# A nanobody on the helical face of a periplasmic heavy metal sensor

The surface covered by this nanobody is largely helical. It belongs to a periplasmic heavy metal sensor from Pseudomonadota and combines a patch of aliphatic and aromatic side chains with a rim of polar and charged ones. The structures and binding effects described here all came from computation, and none was measured.

Target sequence: MKRLITLATLLVSSLASAQHLHQHPAGQEQNARLPGAPYAGMQQREVKAFSAQQMEDLRSGKGMSLALPAELNGYPGPSHVLALADQLRLSETQVAKTWQLFSAMQRETIELGERLILAEAALDRLFREKGASWESVQAATTDAARIHGALRAAHLRYHLSMADVLEPAQIKEYERLRGYR

Starting nanobody, numbered sequentially along the chain rather than by an antibody scheme: QVQLQESGGGLVQAGGSLRLSCAASGRFFRYYSVGWFRQAPGKEREFVAAIGPIGGSTYDADSVKGRFAISRDNAKNTVYLQMNSLKPEDTAVYYCAAVVSAFINTRAEEYDYWGQGTQVTVSS

This is the structural model for those sequences.
């Protein structure tokens, strides 16, 4: 005996009128919550490829997940090592070296972040000015990719240097404190 | 990880002075950039002042410039906000915040660690 399951088809009439949701006066990306309009509001961005948070992260040298291959494989980052310095029982010498690595990393990654912003702005300008060609798009995307690669490599380099400052037991304790072990 | 505790809030008459303290846990707080923020009822949280790591430079919001001074005592793991010439408009909950950074940070989202806040009330 086959049991027939009657599927009640609910016709959900979509609200055909896009509800204009009241939002912060600045015309924020909250408008992107409208159905079928995932990019709505993004046309107002300073650089359309980057959210406000991504722009801030690039300008402040935040990791942006660029160093996860190191972080998650036993190569701690200087920022988090400093934040855990007491729990890791870092010597004063180790903390001073960690601070030097962090400071150098922050300066280098901010510089590269600004360069990446400029490269993406140049790509945006090609389309905005209606002058984009396949050749200019290829050149601009290649330039942005080189800078992005350099930014990622800079983050990874400081994870490499950080591992040389720490003892193996401190790296194991770092992984435990971060929840990786 | 650093834990922050504000103190020194209270009730003060307009024109008076108050010093807020932000005490931090740990031996290495001197490597943190520290900011003071405030939030009045019904208003968005507002930047007040920040100080860079170690004996770093300071930056004050225009609304408090010349009246408030941020400073730090690294031996005591403490950052201070000296508040002079207080006005009723200065009434708010004051929060300290910290982040590992070589630079001064003026936006709340740049900060990783926050205190619980201390009430400052300025009567007219």
């Amino acid at each position: 005996m086959k049991r027939l399951i009657t599927l009640a088809t609910l016709l959900v009439s979509s609200l055909a009128s896009a509800q204009h949701l009241h939002q912060h006066p600045a015309g924020q990306e909250q408008n992107a919550r409208l159905p079928g309009a995932p990019y709505a509001g993004m046309q107002q961005r300073e650089v359309k490829a980057f959210s406000a948070q991504q722009m801030e992260d690039l300008r402040s040298g935040k990791g942006m997940s660029l160093a996860l291959p190191a972080e998650l494989n036993g190569y701690p980052g200087p920022s988090h090592v400093l934040a855990l310095a007491d729990q890791l029982r870092l010597s004063e010498t180790q903390v001073a070296k960690t601070w030097q690595l962090f400071s150098a990393m922050q300066r280098e990654t901010i510089e590269l972040g600004e360069r990446l912003i400029l490269a993406e702005a140049a790509l945006d300008r090609l389309f905005r000015e209606k002058g984009a060609s396949w050749e200019s798009v290829q050149a601009a995307t290649t330039d942005a990719a080189r800078i992005h690669g350099a930014l990622r490599a800079a983050h990874l380099r400081y994870h490499l240097s950080m591992a040389d400052v720490l003892e193996p037991a401190q790296i194991k304790e770092y992984e435990r404190l971060r929840g990786y072990r | 990880q650093v834990q922050l505790q504000e103190s020194g809030g209270g009730l003060v008459q307009a024109g008076g002075s108050l010093r807020l303290s932000c005490a931090a846990s740990g031996r290495f707080f001197r490597y943190y950039s520290v900011g003071w923020f405030r939030q009045a009822p019904g208003k968005e949280r507002e930047f007040v002042a920040a100080i860079g790591p170690i004996g770093g430079s300071t930056y004050d919001a225009d609304s408090v410039k010349g009246r408030f001074a941020i400073s730090r005592d690294n031996a005591k793991n403490t950052v201070y906000l000296q508040m002079n010439s207080l006005k009723p408009e200065d009434t708010a909950v004051y929060y300290c915040a910290a982040v590992v950074s070589a630079f001064i940070n003026t936006r709340a989202e740049e900060y990783d660690y926050w205190g619980q806040g201390t009430q400052v009330t300025v009567s007219s």

In the starting model, the binder's CDR1 lay against the target's L82, A85, V95 and W99 and made polar contacts with D86 and E92. CDR2 touched the target's W99, while CDR3 reached across L82, W99, F102, Q106 and I110 and out to E56. Each candidate was made from, and compared with, the best design so far, called the incumbent.

## 1. R30Y and P53V

The first candidate combined R30Y in CDR1 with P53V in CDR2 and was predicted to bind worse. The binder's R30 had formed a salt bridge with the target's E92, to which tyrosine offered only a neutral hydrogen bond. Valine kept proline's contact with the target's W99, and the pose shifted. Weaker charge pairing or the loss of proline's backbone restraint could have been responsible, but the pair did not separate them. The starting design remained the incumbent.

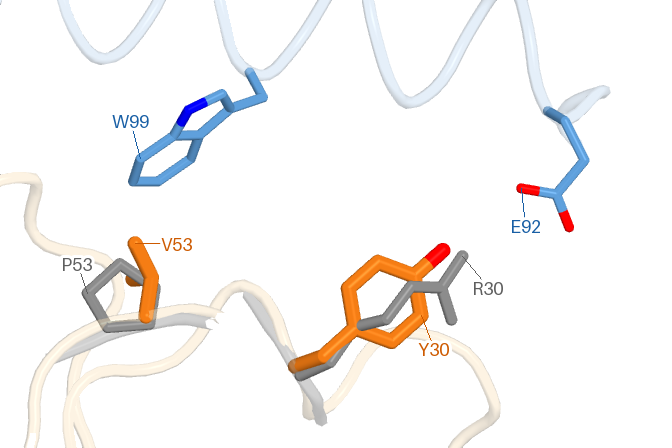
R30Y and P53V near the target's E92 and W99, with the old binder laid onto the new pose, old side chains in gray, new ones in orange and target residues in blue. Throughout, dashed lines are the polar contacts of just the one model drawn; the description keeps to bonds found in a majority of the models.

## 2. R27P

R27P, in CDR1, was expected to hurt binding. Arginine had rested against the target's D86, hydrogen-bonded to it through the backbone and formed a salt bridge with E92. Proline still touched D86 but lost the polar interactions, and the binder moved. Having neither a charge nor a backbone NH, proline was probably ill suited to this acidic edge. The change was dropped.

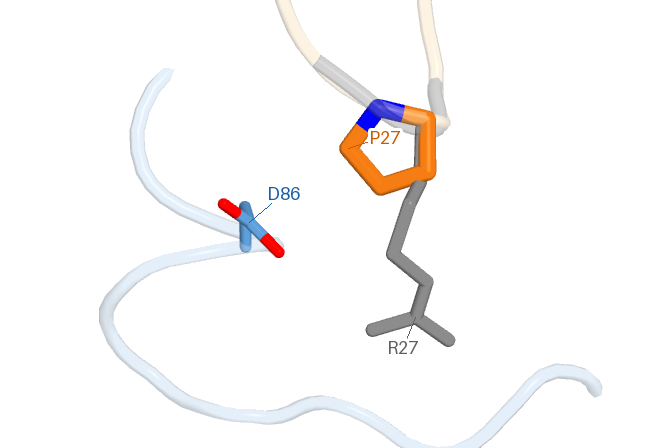
R27P beside the target's D86, with the old binder laid onto the new pose.

## 3. F28Y

With F28Y, also in CDR1, the nanobody was predicted to bind better. Phenylalanine had nestled against the target's A85, D86 and V95. Tyrosine preserved that fit and added a hydrogen bond to E92. The likely advantage was that its hydroxyl found a carboxylate partner while the ring stayed on the same surface. This candidate became the incumbent.

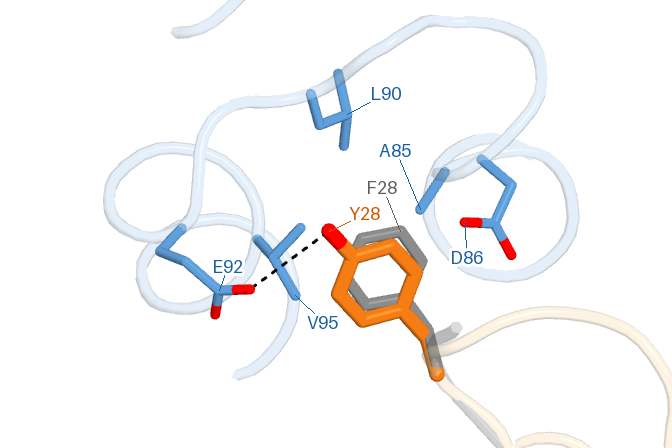
F28Y among the target's A85, D86, L90, E92 and V95, with the old binder laid onto the new pose.

## 4. F103L

The CDR3 change F103L left predicted binding about the same. The ring had lain against the target's Q106, R107 and I110, and the smaller leucine retained Q106 and I110. As the pose shifted, the binder's A102 left the target's S103, its D112 lost a salt bridge with K62, and its E110 came near the like-charged D57. These differences apparently mattered little overall, and the incumbent stayed.

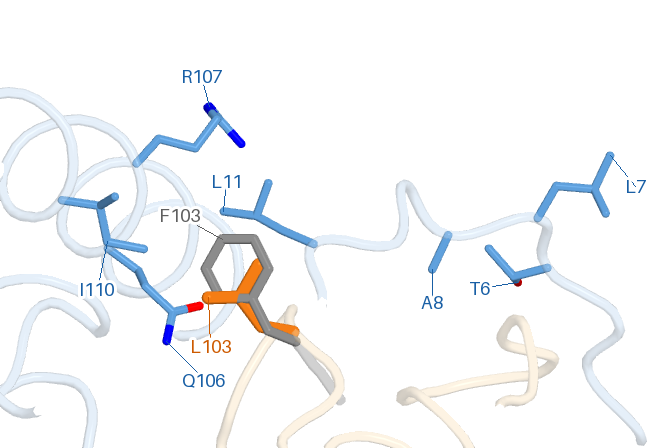
F103L with the target's Q106, R107 and I110 and the nearby T6, L7, A8 and L11.

## 5. F29L

F29L, in CDR1, was expected to help. Neither side chain made a lasting contact with the target. Elsewhere, the binder's I54 came away from the target's W99 and its F103 from R107, so the contacts did not explain the gain. Leucine may have altered how the loop sat against the nanobody's own core, although that is conjecture. The change joined F28Y in the incumbent.

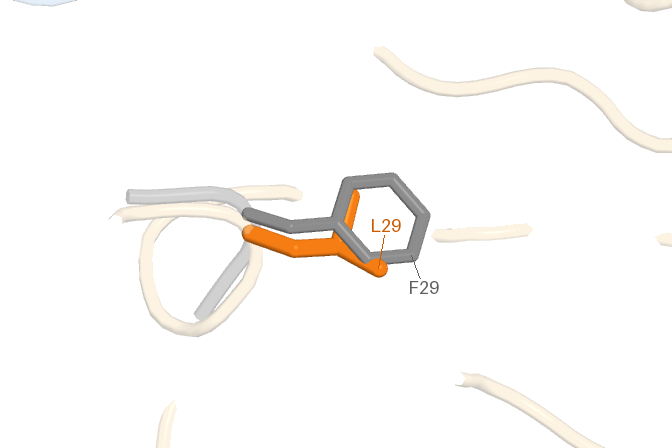
F29L, with no target residue close enough to be drawn.

## 6. F103L in the new background

Tried again in CDR3, now alongside L29, F103L made no appreciable difference to predicted binding. Phenylalanine had touched the target's Q106 and I110, whereas leucine reached only Q106. The binder's R107 gained contact with the target's E56, while its R30 lost the salt bridge to E92 and its A102 parted from S103. The ring again appeared dispensable, but replacing it brought no benefit and the incumbent was kept.

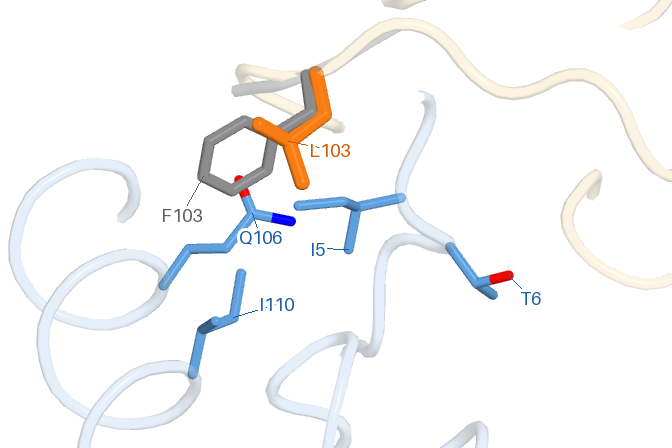
F103L near the target's Q106, I110, I5 and T6, with the old binder laid onto the new pose.

## 7. V100I and E109S

A candidate carrying V100I and E109S, both in CDR3, was predicted to bind better. Isoleucine met the same target residues as valine, L82, A83 and F102, with an extra carbon that may have filled the nonpolar space more closely. The binder's E109 had sat against the target's E56, acid beside acid, and serine made a hydrogen bond there instead. The binder's R107 lost its salt bridge to E56. Closer packing and relief of repulsion were both plausible, but neither change could be credited alone. Both were carried forward.

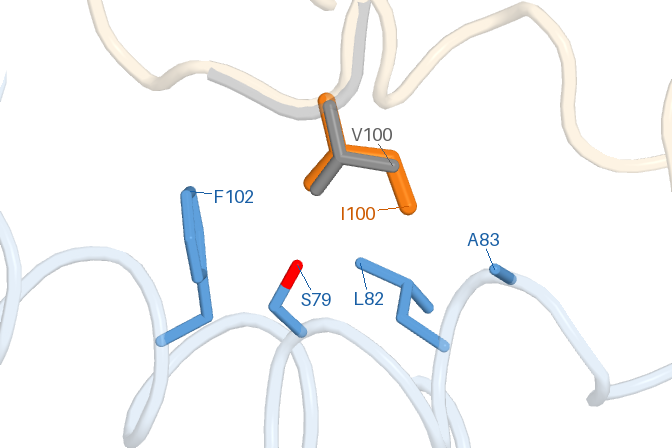
V100I among the target's S79, L82, A83 and F102, with the old binder laid onto the new pose.

## 8. Y113I

Y113I, at the end of CDR3, was expected neither to help nor to hurt. Tyrosine had only grazed the target's A83, and isoleucine made no persistent contact. The pose shifted, bringing the binder's I54 back to the target's W99, restoring the salt bridge from its R107 to E56, and easing its E110 away from that same acid. The ring seemed peripheral to recognition, and the incumbent stood.

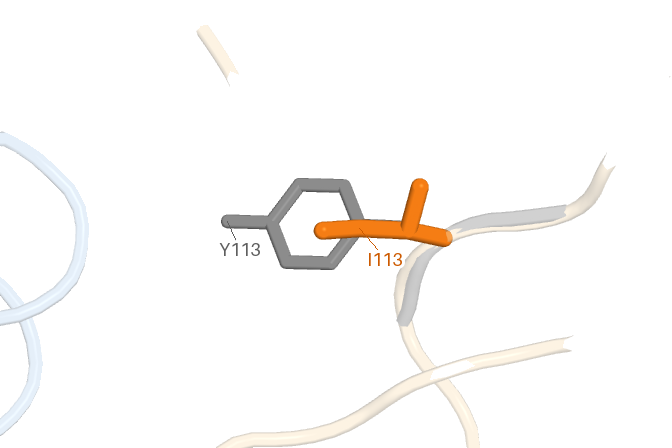
Y113I, with the old binder laid onto the new pose and no target residue close enough to be drawn.

## 9. Y28N and R107K

Combining Y28N in CDR1 with R107K in CDR3 gave a candidate predicted to bind far worse. Asparagine hydrogen-bonded to the target's D86 but gave up tyrosine's fit against A85 and V95 and its bond to E92. Neither arginine nor lysine at binder position 107 held a steady contact.

In the shifted pose, the binder's R27 lost its backbone hydrogen bond and salt bridge to the target's D86 and lay against A83 and L84 instead. The binder's R30 lost its salt bridge to E92, while its G26 gained a backbone hydrogen bond to Q87. This rearrangement suggested that the ring at position 28 had helped seat CDR1, though a contribution from R107K could not be excluded. Both changes were discarded.

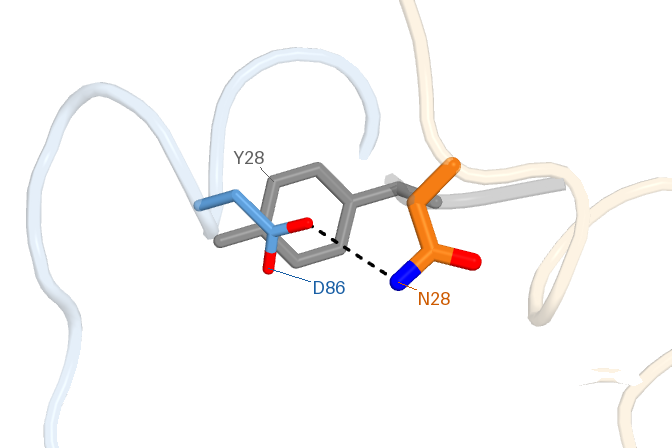
Y28N beside the target's D86, with the old binder laid onto the new pose.

## 10. F103Y and D112P

Predicted binding was essentially unchanged by the CDR3 pair F103Y and D112P. In this incumbent, phenylalanine touched the target's Q106, R107 and I110, and tyrosine kept Q106 and I110. Proline gave up the salt bridge between the binder's D112 and the target's K62, and the pose moved. Either both positions were tolerant or the effects offset each other. Neither change was retained.

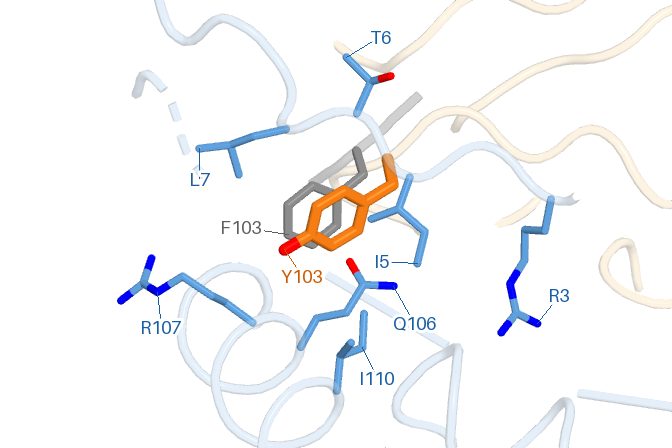
F103Y with the target's Q106, R107 and I110 and the nearby R3, I5, T6 and L7.

## 11. D112T

D112T, alone in CDR3, was also predicted to be neutral. Threonine lost aspartate's salt bridge to the target's K62 and found no other regular partner. K62 lies in a loop, and an exposed ion pair often gains little over the hydration of its separate charges, which may explain the indifference. The incumbent kept D112.

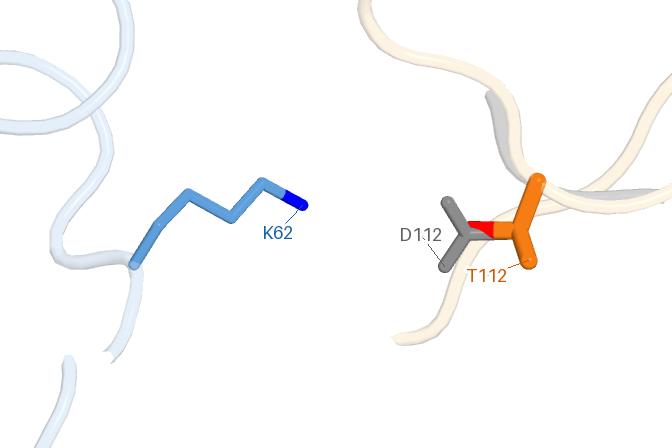
D112T near the target's K62.

## 12. F103R

The nanobody with F103R in CDR3 was predicted to bind about as well as the incumbent. Of the target's Q106, R107 and I110, which the ring had touched, arginine retained only I110, perhaps through its aliphatic stem. Tolerance of leucine, tyrosine and now a charged residue suggested that this position did not require a precise fit. Phenylalanine stayed.

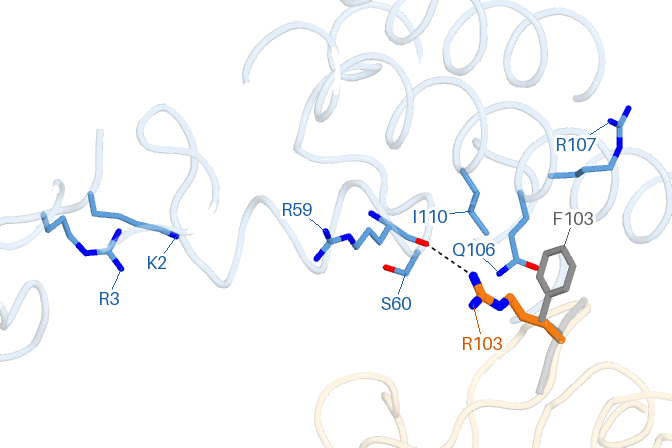
F103R with the target's Q106, R107 and I110 and the nearby K2, R3, R59 and S60.

## 13. S109R

No clear gain or loss in binding was expected from S109R in CDR3. Serine's hydrogen bond to the target's E56 became a salt bridge, and the binder's R107 paired with E56 as well. The charges were complementary, but the cost of desolvating and ordering long side chains may have cancelled the benefit. The incumbent kept serine.

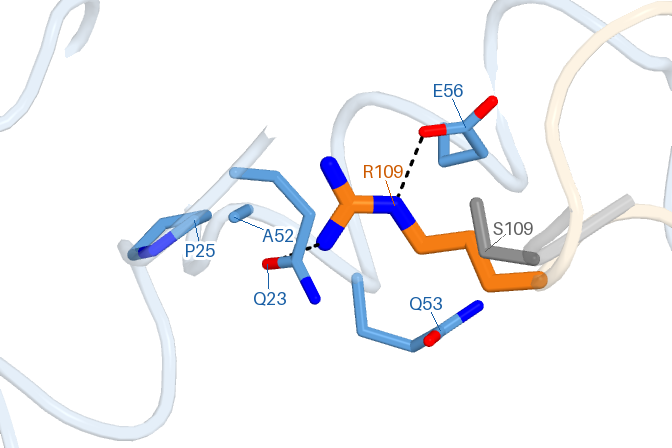
S109R beside the target's E56, with Q23, P25, A52 and Q53 nearby.

## 14. G26A and Y31I

Together, the CDR1 changes G26A and Y31I were expected to hurt binding greatly. Alanine, like glycine, merely brushed the target's D86. Tyrosine had spanned the target's L82, V95 and W99, whereas isoleucine no longer reached V95. A short, branched side chain may have covered this nonpolar patch less well than a broad ring. However, glycine permits backbone conformations that strain alanine, so the loss could not be assigned to Y31I alone. The pair was rejected.

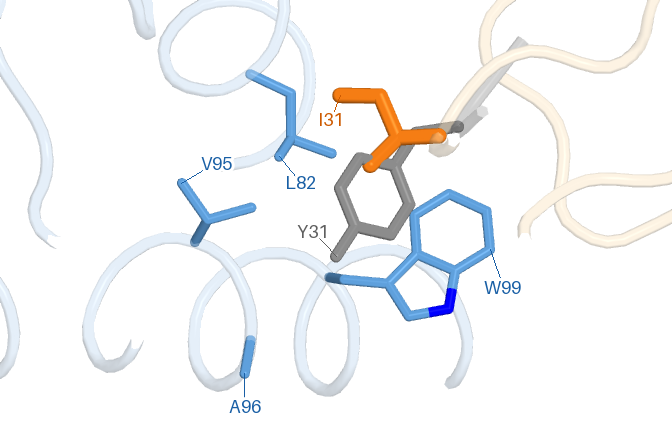
Y31I against the target's L82, V95, A96 and W99.

## 15. E110R

Reversing a CDR3 charge with E110R left predicted binding where it was. Glutamate had lain against the target's E56, making a backbone hydrogen bond despite the like charges. Arginine lost that bond, formed a salt bridge with E56 and also touched S60. The exchange may simply have balanced out, and the incumbent was retained.

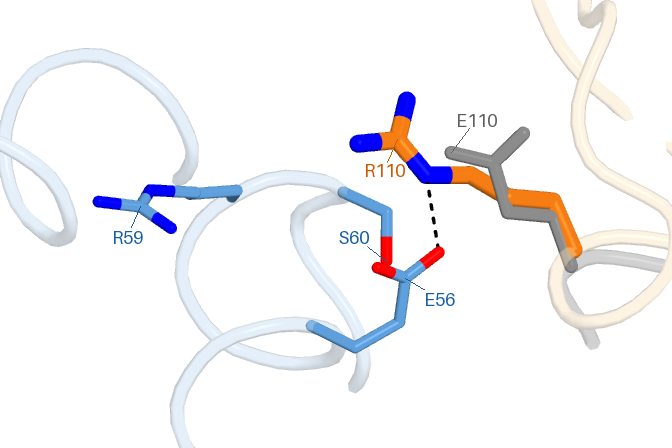
E110R near the target's E56, R59 and S60.

## 16. Y59V

Y59V, in CDR2, had no evident effect on predicted binding. Neither tyrosine nor valine engaged the target consistently, so the smaller side chain presumably had little to lose or gain at the interface. The change was not adopted.

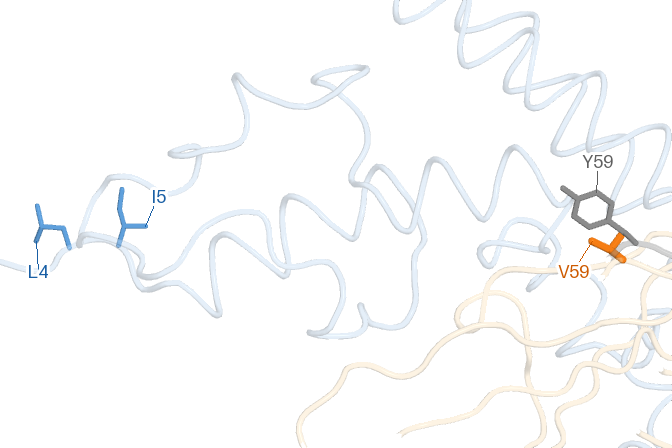
Y59V with the target's L4 and I5 nearby.

## What the target favors in a binder

The best design was candidate 7, carrying F28Y, F29L, V100I and E109S. It was predicted to bind far better than the starting nanobody, and its interface was modelled with confidence.

Final sequence: QVQLQESGGGLVQAGGSLRLSCAASGRYLRYYSVGWFRQAPGKEREFVAAIGPIGGSTYDADSVKGRFAISRDNAKNTVYLQMNSLKPEDTAVYYCAAVISAFINTRASEYDYWGQGTQVTVSS

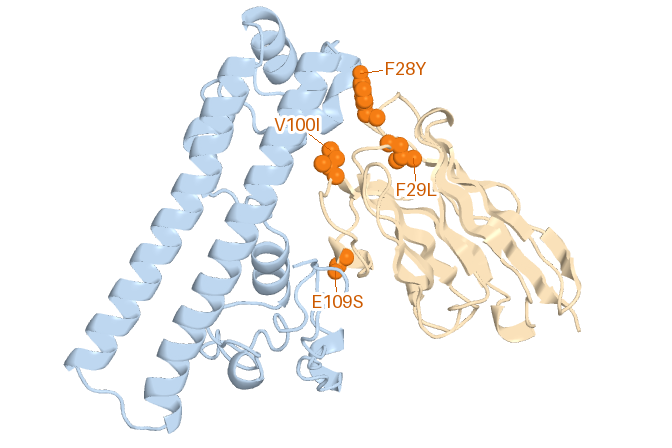
The final complex, with the target in pale blue, the binder in pale orange and the side chains that differ from the start as orange spheres.

The predictions favored a CDR1 that joined aromatic packing to polar contacts with the target's acids. Binder position 28 suited tyrosine, with its ring on the target's A85 and V95 and its hydroxyl available to E92. The binder's Y31 covered L82, V95 and W99, while its R27 and R30 paired with D86 and E92 in the final model. Leucine was preferred to phenylalanine at binder position 29 for reasons the contacts did not reveal.

In CDR3, the predictions favored, as a pair, isoleucine at 100 against the target's L82, A83 and F102 and serine at 109 beside E56. The binder's S101 and A102 hydrogen-bonded to the target's Q106 but were never varied. Binder positions 59, 103, 110, 112 and 113 tolerated the replacements tried, and extra salt bridges to E56 brought no predicted gain.

The predictions argued against proline at binder position 27. They also disfavored, on evidence from paired changes only, replacing the rings at 28 and 31 with smaller side chains or giving up R30 and P53 together.